The target was the CXXX repeat peptide modification system protein from Eubacteriales.

Target sequence: MMNHIKVGKVTVAEKNFMLPIYNRRASLEELILTVSEKVHPDLYGKINNDLASTRIEYDNWWQKMQQKYSWKVNQNGYWIMDFNTCEVMLNEECEQANV

Starting nanobody, numbered sequentially along the chain: QVQLQESGGGLVQAGGSLKLSCTASGLYFSLYKMGWFRQIARKKREFVASIISYIDITNYLDSVKGRFIISRDDAKNTLYLQMNSLKPEDTAVYYCAAMEFRPRAGSSESKIYWGQGTQVTVSS

The two are predicted to dock like this:
Amino acid sequence: MMNHIKVGKVTVAEKNFMLPIYNRRASLEELILTVSEKVHPDLYGKINNDLASTRIEYDNWWQKMQQKYSWKVNQNGYWIMDFNTCEVMLNEECEQANV
Amino acid sequence: QVQLQESGGGLVQAGGSLKLSCTASGLYFSLYKMGWFRQIARKKREFVASIISYIDITNYLDSVKGRFIISRDDAKNTLYLQMNSLKPEDTAVYYCAAMEFRPRAGSSESKIYWGQGTQVTVSS
Repeated sequence: MMNHIKVGKVTVAEKNFMLPIYNRRASLEELILTVSEKVHPDLYGKINNDLASTRIEYDNWWQKMQQKYSWKVNQNGYWIMDFNTCEVMLNEECEQANV
Repeated sequence: QVQLQESGGGLVQAGGSLKLSCTASGLYFSLYKMGWFRQIARKKREFVASIISYIDITNYLDSVKGRFIISRDDAKNTLYLQMNSLKPEDTAVYYCAAMEFRPRAGSSESKIYWGQGTQVTVSS
């Protein structure tokens, strides 16, 4: 079960900058799940390279937002954005007892 | 725990229709990109359709475009796949998936939650 806490918001302009990066990453992640490296090595390699550069753009945006807004951060948590509201949540998996 | 449960599969004749459902628990459904994949035995899973609730962004496998319609009801934590004009080649186990990219200080990681699957069999 995921717990979530609203930690802040980004501007509409900041969200609009991320949205195409998110969409491109999502499309590449979906595509690479379905392409066999054995059967289509050149296509797989191209998708993987494009994904690597898109991940960098994705991570750089989050890094810039963290530097600007200094949202709460947990060892077991991560940020996720609601693109409709521009709200940023700190999500974390429910901690299970180690007994 | 995050759980995805598919339903609505079954046996149908070619040209027929089925509507699959996937109910989610243990996650804040509206934050997740949702999708359907399918798998024929011993083959790699094939992407079928995905939907991002924001701006109604959908993607489809070319062979199902115009026949399948993905939708979501965030109030019910439910993802749907309306499958029309079914063909024998659509026979597969259909899986619901939730995808997120987990940014932390440093780098992000892809996480995919999978359902248990529902069998769709299209007879000729």

All structures and effects described here came from computational prediction, and none was measured experimentally.

## Design 1: position 59

The first swap was Asn59 to Leu in the binder's CDR2, where the asparagine had grazed the target's Ser27 and Glu30. With leucine there, the binder was expected to bind far less tightly. The variant could not be placed reliably on the target. A hydrophobic side chain may have suited these polar neighbors poorly, and the starting nanobody remained the template.

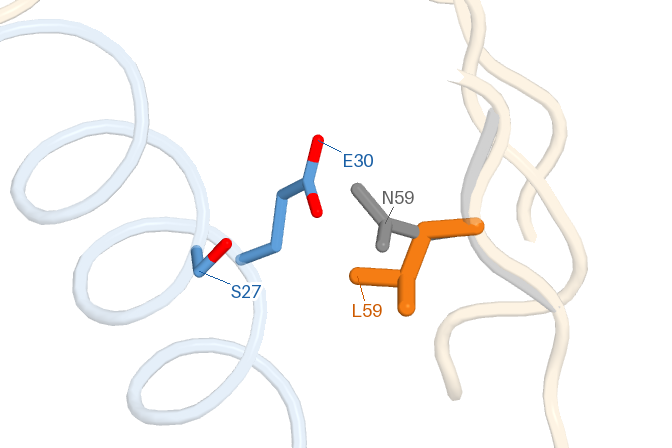
Asn59 to Leu, overlaid on the earlier pose near target Ser27 and Glu30, with the old side chain gray, the new one orange and target residues blue. These views use one predicted model apiece and draw its polar contacts as dashes; the description keeps to bonds found in a majority of the models.

## Design 2: position 113

CDR3 residue Tyr113, in light contact with the target's Met2 and Glu93, was changed to Val. This swap in the binder was expected to lower affinity, and it was not kept. The variant's position on the target was uncertain, so its contacts offered no explanation.

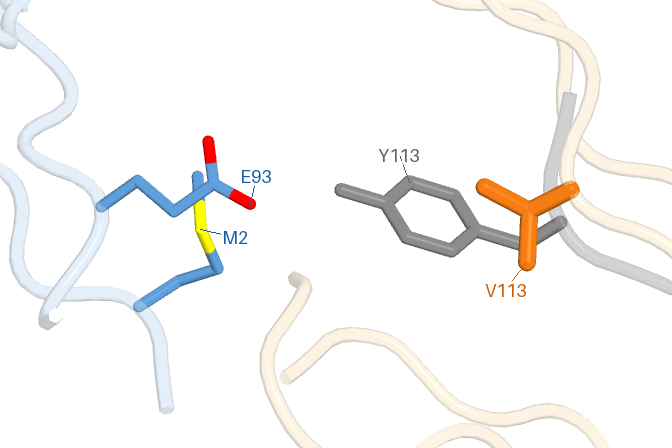
Tyr113 to Val, with target Met2 and Glu93.

## Design 3: position 112

Ile112 to Thr altered a CDR3 residue that had rested against the target's Leu33. Predicted binding by this variant far surpassed that of the template, which it replaced.

Threonine only brushed Leu33. Elsewhere, binder Leu31 and Ile57 gained contact with target Met89 and Leu19, respectively, and the backbone of binder Ser53 hydrogen-bonded to target Asn84. Some contacts disappeared, including the salt bridge from binder Arg102 to target Glu93. The smaller side chain may have let the nanobody settle more favorably as a whole.

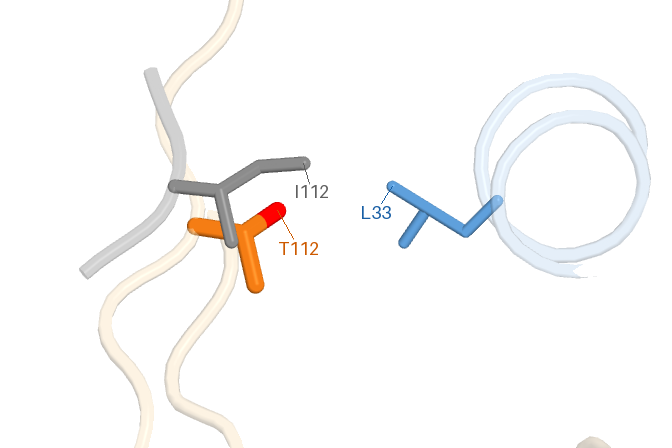
Ile112 to Thr, with target Leu33.

## Design 4: positions 27, 100, 102 and 113

This design combined Leu27 to His in CDR1 with Glu100 to Tyr, Arg102 to Tyr and Tyr113 to Leu in CDR3. Leu27 and Tyr113 had lightly touched target Met2. Glu100 and Arg102 had lain against target Tyr78, with Glu100 hydrogen-bonding to it and the Arg102 backbone to target Arg25.

Owing to these swaps, the complex was predicted to weaken greatly. No dependable binding arrangement emerged, no single swap could be blamed, and the template was unchanged.

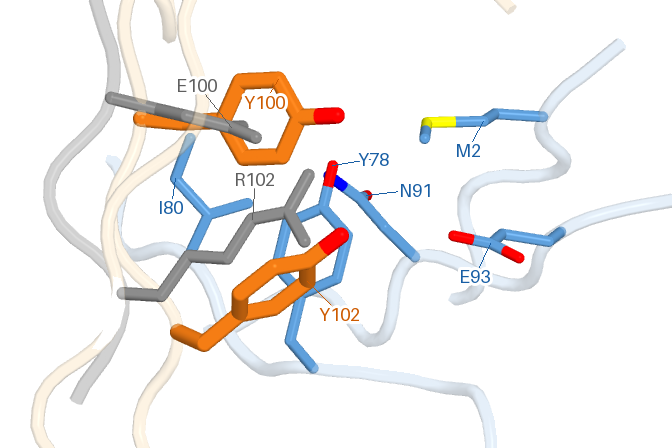
Arg102 to Tyr and Glu100 to Tyr, with target Tyr78, Ile80 and Glu93.

## Design 5: positions 52, 56, 103 and 105

Ile52 to Arg and Asp56 to Gly in CDR2 accompanied Pro103 to Ala and Ala105 to Pro in CDR3. Ile52 had skimmed target Leu19, Tyr22 and Asn23, and Pro103 had leaned on target Tyr58 and Trp62. Asp56 and Ala105 had made no lasting contact. Given these swaps, modelled binding to the target rose, and the design became the template.

The binder shifted on the target. Arg52 hydrogen-bonded to target Asn23 and Ser27 and formed a salt bridge with target Glu30, which also gained a hydrogen bond from binder Asn59. Ala103 lay against target Trp62 and Trp79 and made a backbone-to-backbone hydrogen bond with the latter. Pro105 met target Val73 and Trp79, while Gly56 made no stable contact.

Arginine plausibly suited the polar, acidic helix face, and removing proline at 103 freed a backbone NH for hydrogen bonding. The individual contributions were not separated.

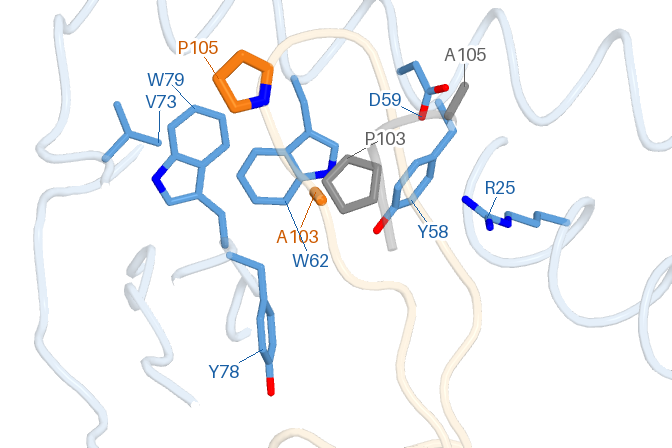
Pro103 to Ala and Ala105 to Pro, with target Tyr58, Trp62, Val73 and Trp79.

## Design 6: positions 50, 54, 100 and 104

The binder received Ser50 to Ala, Tyr54 to Leu, Glu100 to Trp and Arg104 to Tyr. Ser50 had hydrogen-bonded to target Glu30, and Tyr54 to target Lys15 while contacting Leu19, Phe83 and Asn84. Glu100 had hydrogen-bonded to target Tyr78 and Arg104 to the backbone of target Gly77, both also resting on Tyr78.

As a result of the swaps, predicted affinity decreased, and they were discarded. Those hydrogen bonds vanished, and neither Trp100 nor Tyr104 lay against target Tyr78, although Tyr104 reached target Gln66 and Trp79. Any of these losses could have contributed.

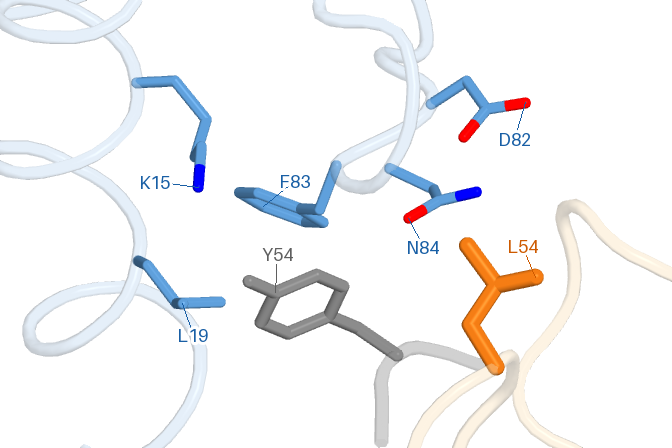
Tyr54 to Leu, with target Lys15, Leu19, Phe83 and Asn84.

## Design 7: position 109

Glu109 to Asp shortened a CDR3 side chain in marginal contact with target Arg25 and Arg55. With aspartate, the binder was expected to bind about as tightly. The negative charge and light contacts persisted, suggesting that length mattered little here. The template kept Glu109.

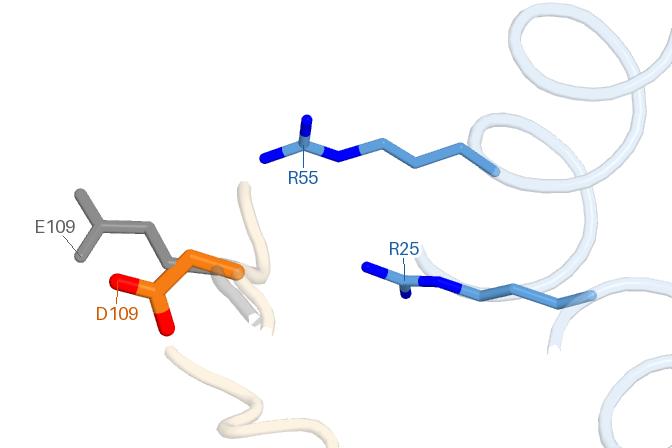
Glu109 to Asp, with target Arg25 and Arg55.

## Design 8: positions 27, 54, 102 and 103

The swaps were Leu27 to Met, Tyr54 to Gly, Arg102 to Gly and Ala103 to Ser. Leu27 had grazed target His4, and Tyr54 had spanned target Lys15, Leu19, Phe83 and Asn84. Arg102 had rested on target Tyr78 and regained its salt bridge to Glu93, while Ala103 had contacted target Trp62 and Trp79. Together, these swaps in the binder were expected to lower affinity sharply, and none was retained.

The glycines gave up most of the former side-chain contacts, Ser103 kept the backbone bond to target Trp79, and binder Ser108 lost contacts with target Arg25, Arg55 and Tyr58. A looser CDR3 was one possible cause.

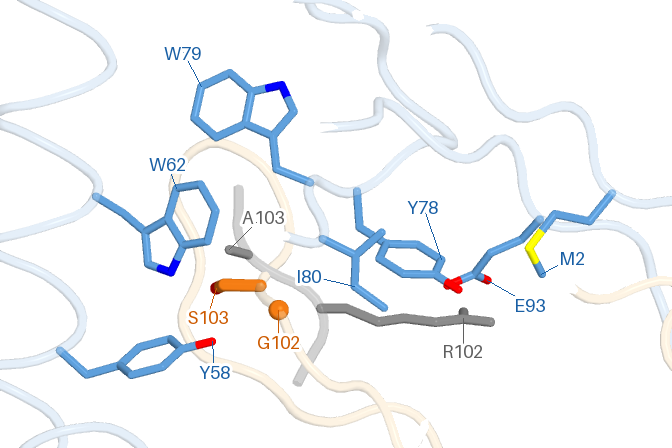
Ala103 to Ser and Arg102 to Gly, with target Trp62, Tyr78, Trp79 and Glu93.

## Design 9: positions 101, 102, 103 and 108

CDR3 received Phe101 to Leu, Arg102 to Trp, Ala103 to Ile and Ser108 to His. Phe101 had nestled among target Tyr22, Arg25, Ala26, Glu29 and Tyr58. Arg102 had engaged target Tyr78 and Glu93, Ala103 the target's Trp62 and Trp79, and Ser108 had hydrogen-bonded to target Arg25, Arg55 and Asp59.

Predicted binding by this variant trailed far behind that of the template, which was kept. Leu101 did not reach target Ala26 or Glu29, Ile103 lacked the backbone bond to target Trp79, and His108 lost the bonds to target Asp59. Bulkier residues may have disturbed the loop's fit, although no swap was isolated.

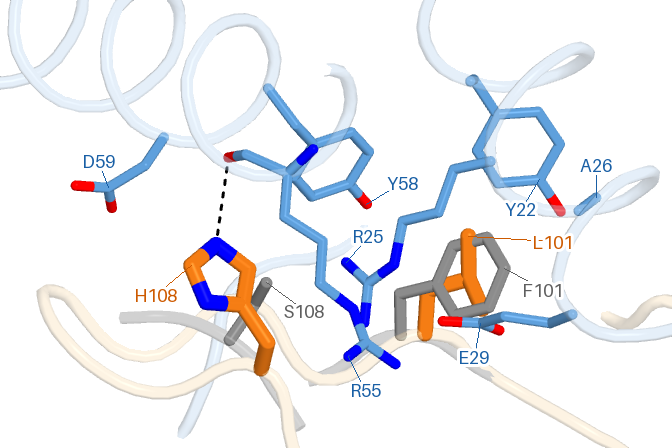
Phe101 to Leu and Ser108 to His, with target Tyr22, Arg25, Tyr58 and Asp59.

## Design 10: position 104

Arg104 to Gly removed a binder side chain that had lain along target Tyr78 and hydrogen-bonded to the Gly77 backbone. Owing to this swap, the modelled complex weakened substantially, so arginine stayed.

Glycine merely brushed target Trp79. Binder Ala103 lost its packing against Trp79, and binder Ser108 its bonds to target Arg25 and Arg55. The arginine therefore seemed to help hold the surrounding loop in place.

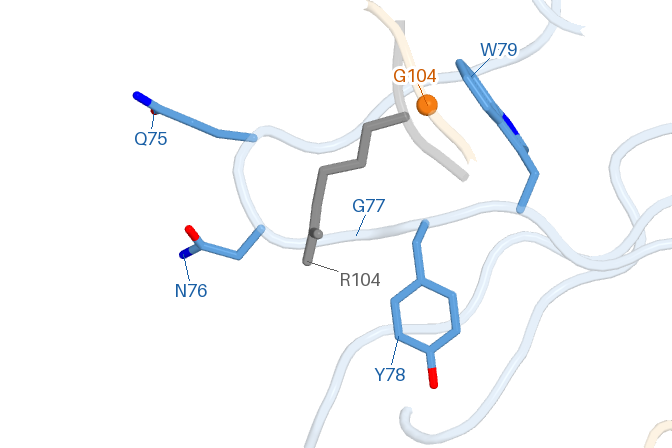
Arg104 to Gly, with target Gly77, Tyr78 and Trp79.

## Design 11: position 26

Gly26 in CDR1, which had just reached target Met2, was changed to Val. Given this swap, predicted binding stayed roughly level, and the template was unchanged. Valine made no persistent target contact, consistent with a peripheral position, and the contacts gained elsewhere brought no clear benefit.

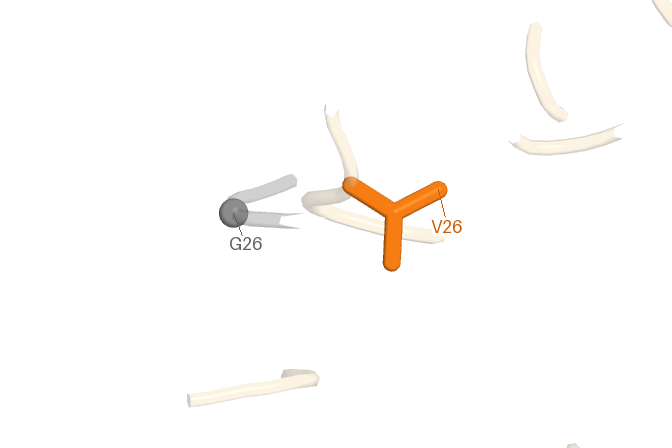
Gly26 to Val, with no target residue near enough to be drawn.

## Design 12: position 101

Phe101 to Met replaced the binder ring lying among target Tyr22, Arg25, Ala26, Glu29 and Tyr58. As a result, computed affinity decreased, and phenylalanine was retained. Methionine kept contact with Tyr22, Arg25 and Ala26 but no longer packed against Glu29 or Tyr58, although its backbone hydrogen-bonded to Tyr58. A flexible chain probably filled this site less well than a broad ring.

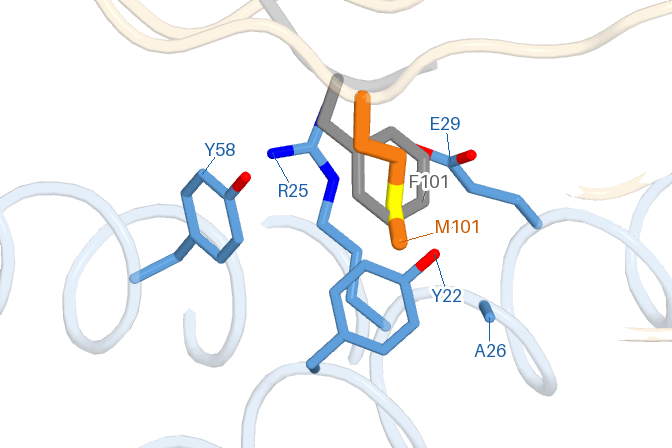
Phe101 to Met, with target Tyr22, Arg25, Ala26, Glu29 and Tyr58.

## Design 13: position 27

Leu27 to Ile altered a CDR1 residue in slight contact with target His4. With isoleucine, the binder was expected to bind about as tightly. The new side chain had no regular target partner, suggesting that the old contact had contributed little. The swap was not carried forward.

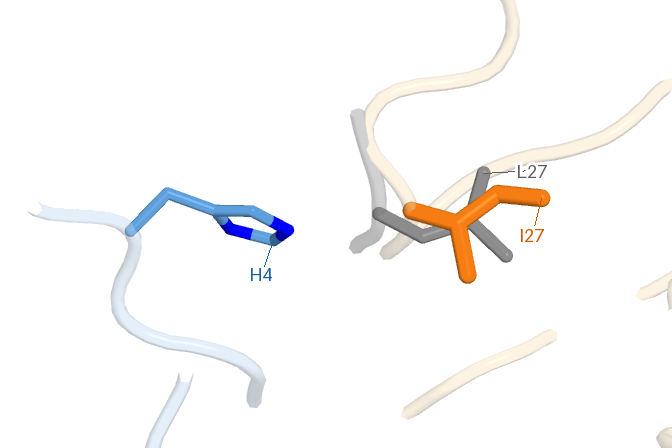
Leu27 to Ile, with target His4.

## Design 14: position 101

Phe101 to Glu put an acid in place of the ring that contacted target Tyr22, Arg25, Ala26, Glu29 and Tyr58. This swap in the binder was expected to lower affinity greatly, and it was dropped.

Glutamate still lay against Tyr22 and Arg25 but brought its charge close to target Glu29. Binder Arg104 and Ser108 also lost their hydrogen bonds to target Gly77 and Arg25, respectively. Repulsion on top of lost aromatic packing could explain why it fared worse than methionine.

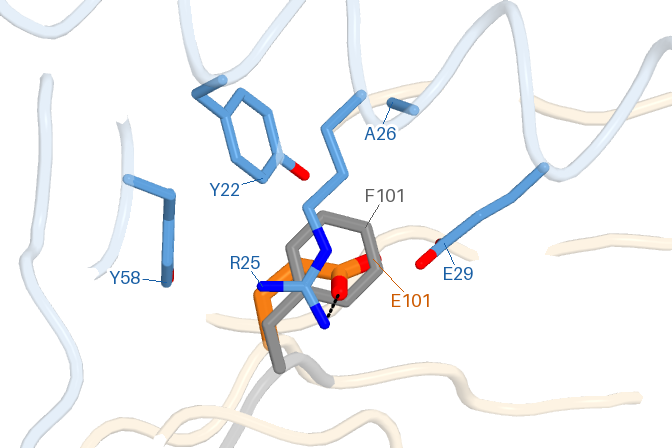
Phe101 to Glu, with target Tyr22, Arg25, Glu29 and Tyr58.

## Design 15: position 100

Glu100, which had contacted target Tyr78 and Ile80 and hydrogen-bonded to Tyr78, was changed to Val. Predicted binding by the valine variant surpassed that of the template, and it became the new template.

Valine kept both packing contacts, while binder Tyr32 took over hydrogen bonding to target Tyr78. A compact, uncharged side chain probably suited this hydrophobic strand surface. Size may also have mattered, since tyrosine and tryptophan had appeared here in poorer designs, though alongside other swaps.

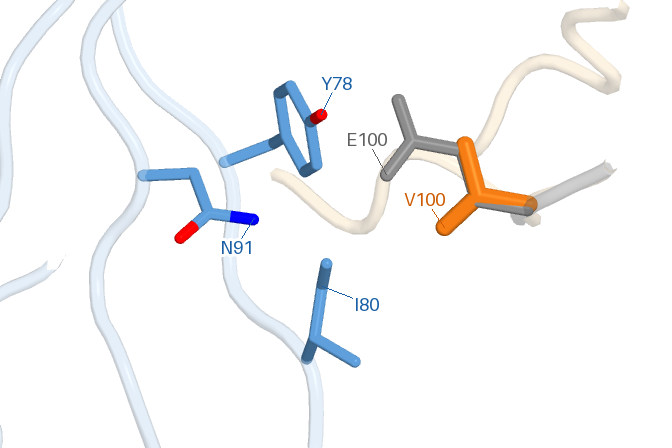
Glu100 to Val, with target Tyr78, Ile80 and Asn91.

## Design 16: position 54

Tyr54 to Asn replaced the CDR2 residue that had hydrogen-bonded to target Lys15 and contacted Leu19, Phe83 and Asn84. Owing to this swap, the complex was predicted to be about as stable as before, and the template kept tyrosine. Asparagine retained only the Phe83 contact, so the others appeared dispensable.

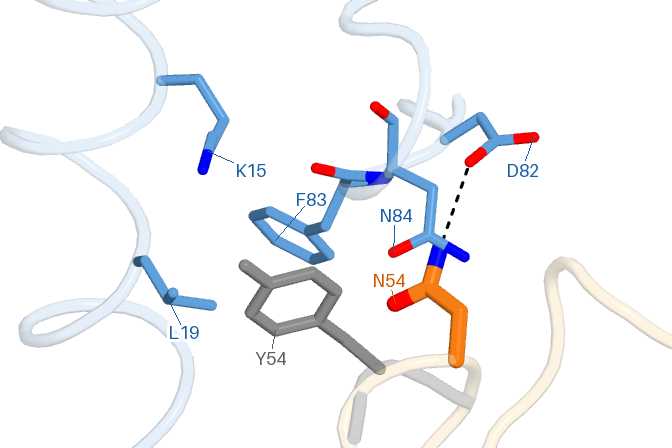
Tyr54 to Asn, with target Lys15, Leu19, Phe83 and Asn84.

## Final design and target preferences

Design 15 was the best overall, with predicted binding far stronger than at the start and a confidently modelled interface. It carried Ile52 to Arg, Asp56 to Gly, Glu100 to Val, Pro103 to Ala, Ala105 to Pro and Ile112 to Thr.

Final sequence: QVQLQESGGGLVQAGGSLKLSCTASGLYFSLYKMGWFRQIARKKREFVASIRSYIGITNYLDSVKGRFIISRDDAKNTLYLQMNSLKPEDTAVYYCAAMVFRARPGSSESKTYWGQGTQVTVSS

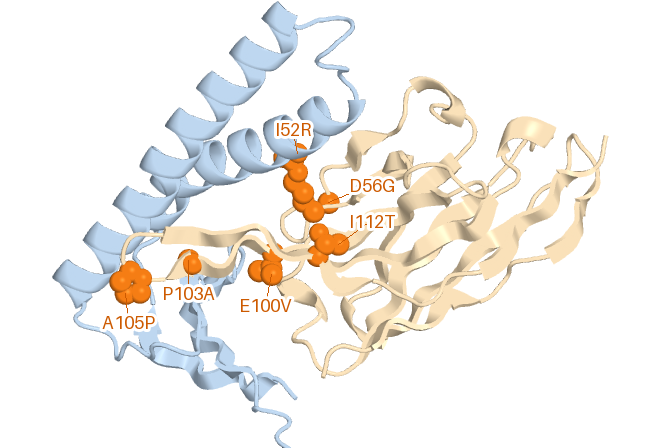
The final complex, with the target pale blue, the binder pale orange and side chains differing from the start as orange spheres.

The predictions favored a CDR3 that bridged the target's helices and its strand around Trp79. Single swaps supported an aromatic ring at binder position 101, between target Tyr22 and Tyr58, and arginine at 104, reaching target Gly77. They also favored compact, hydrophobic valine at 100, against target Tyr78 and Ile80, and threonine over isoleucine at 112.

Arg52, Ala103 and Pro105 were favored only as part of a group. In the final model, binder Lys33, Ser50, Arg52 and Asn59 surrounded target Glu30 with positive charges and hydrogen-bond donors, while small, polar Ser108 and Ser110 bonded to target Arg25. Binder positions 26, 27, 54 and 109 tolerated the single swaps tried.

The predictions argued against methionine and especially an acid at binder position 101, glycine at 104, leucine at 59 and valine at 113.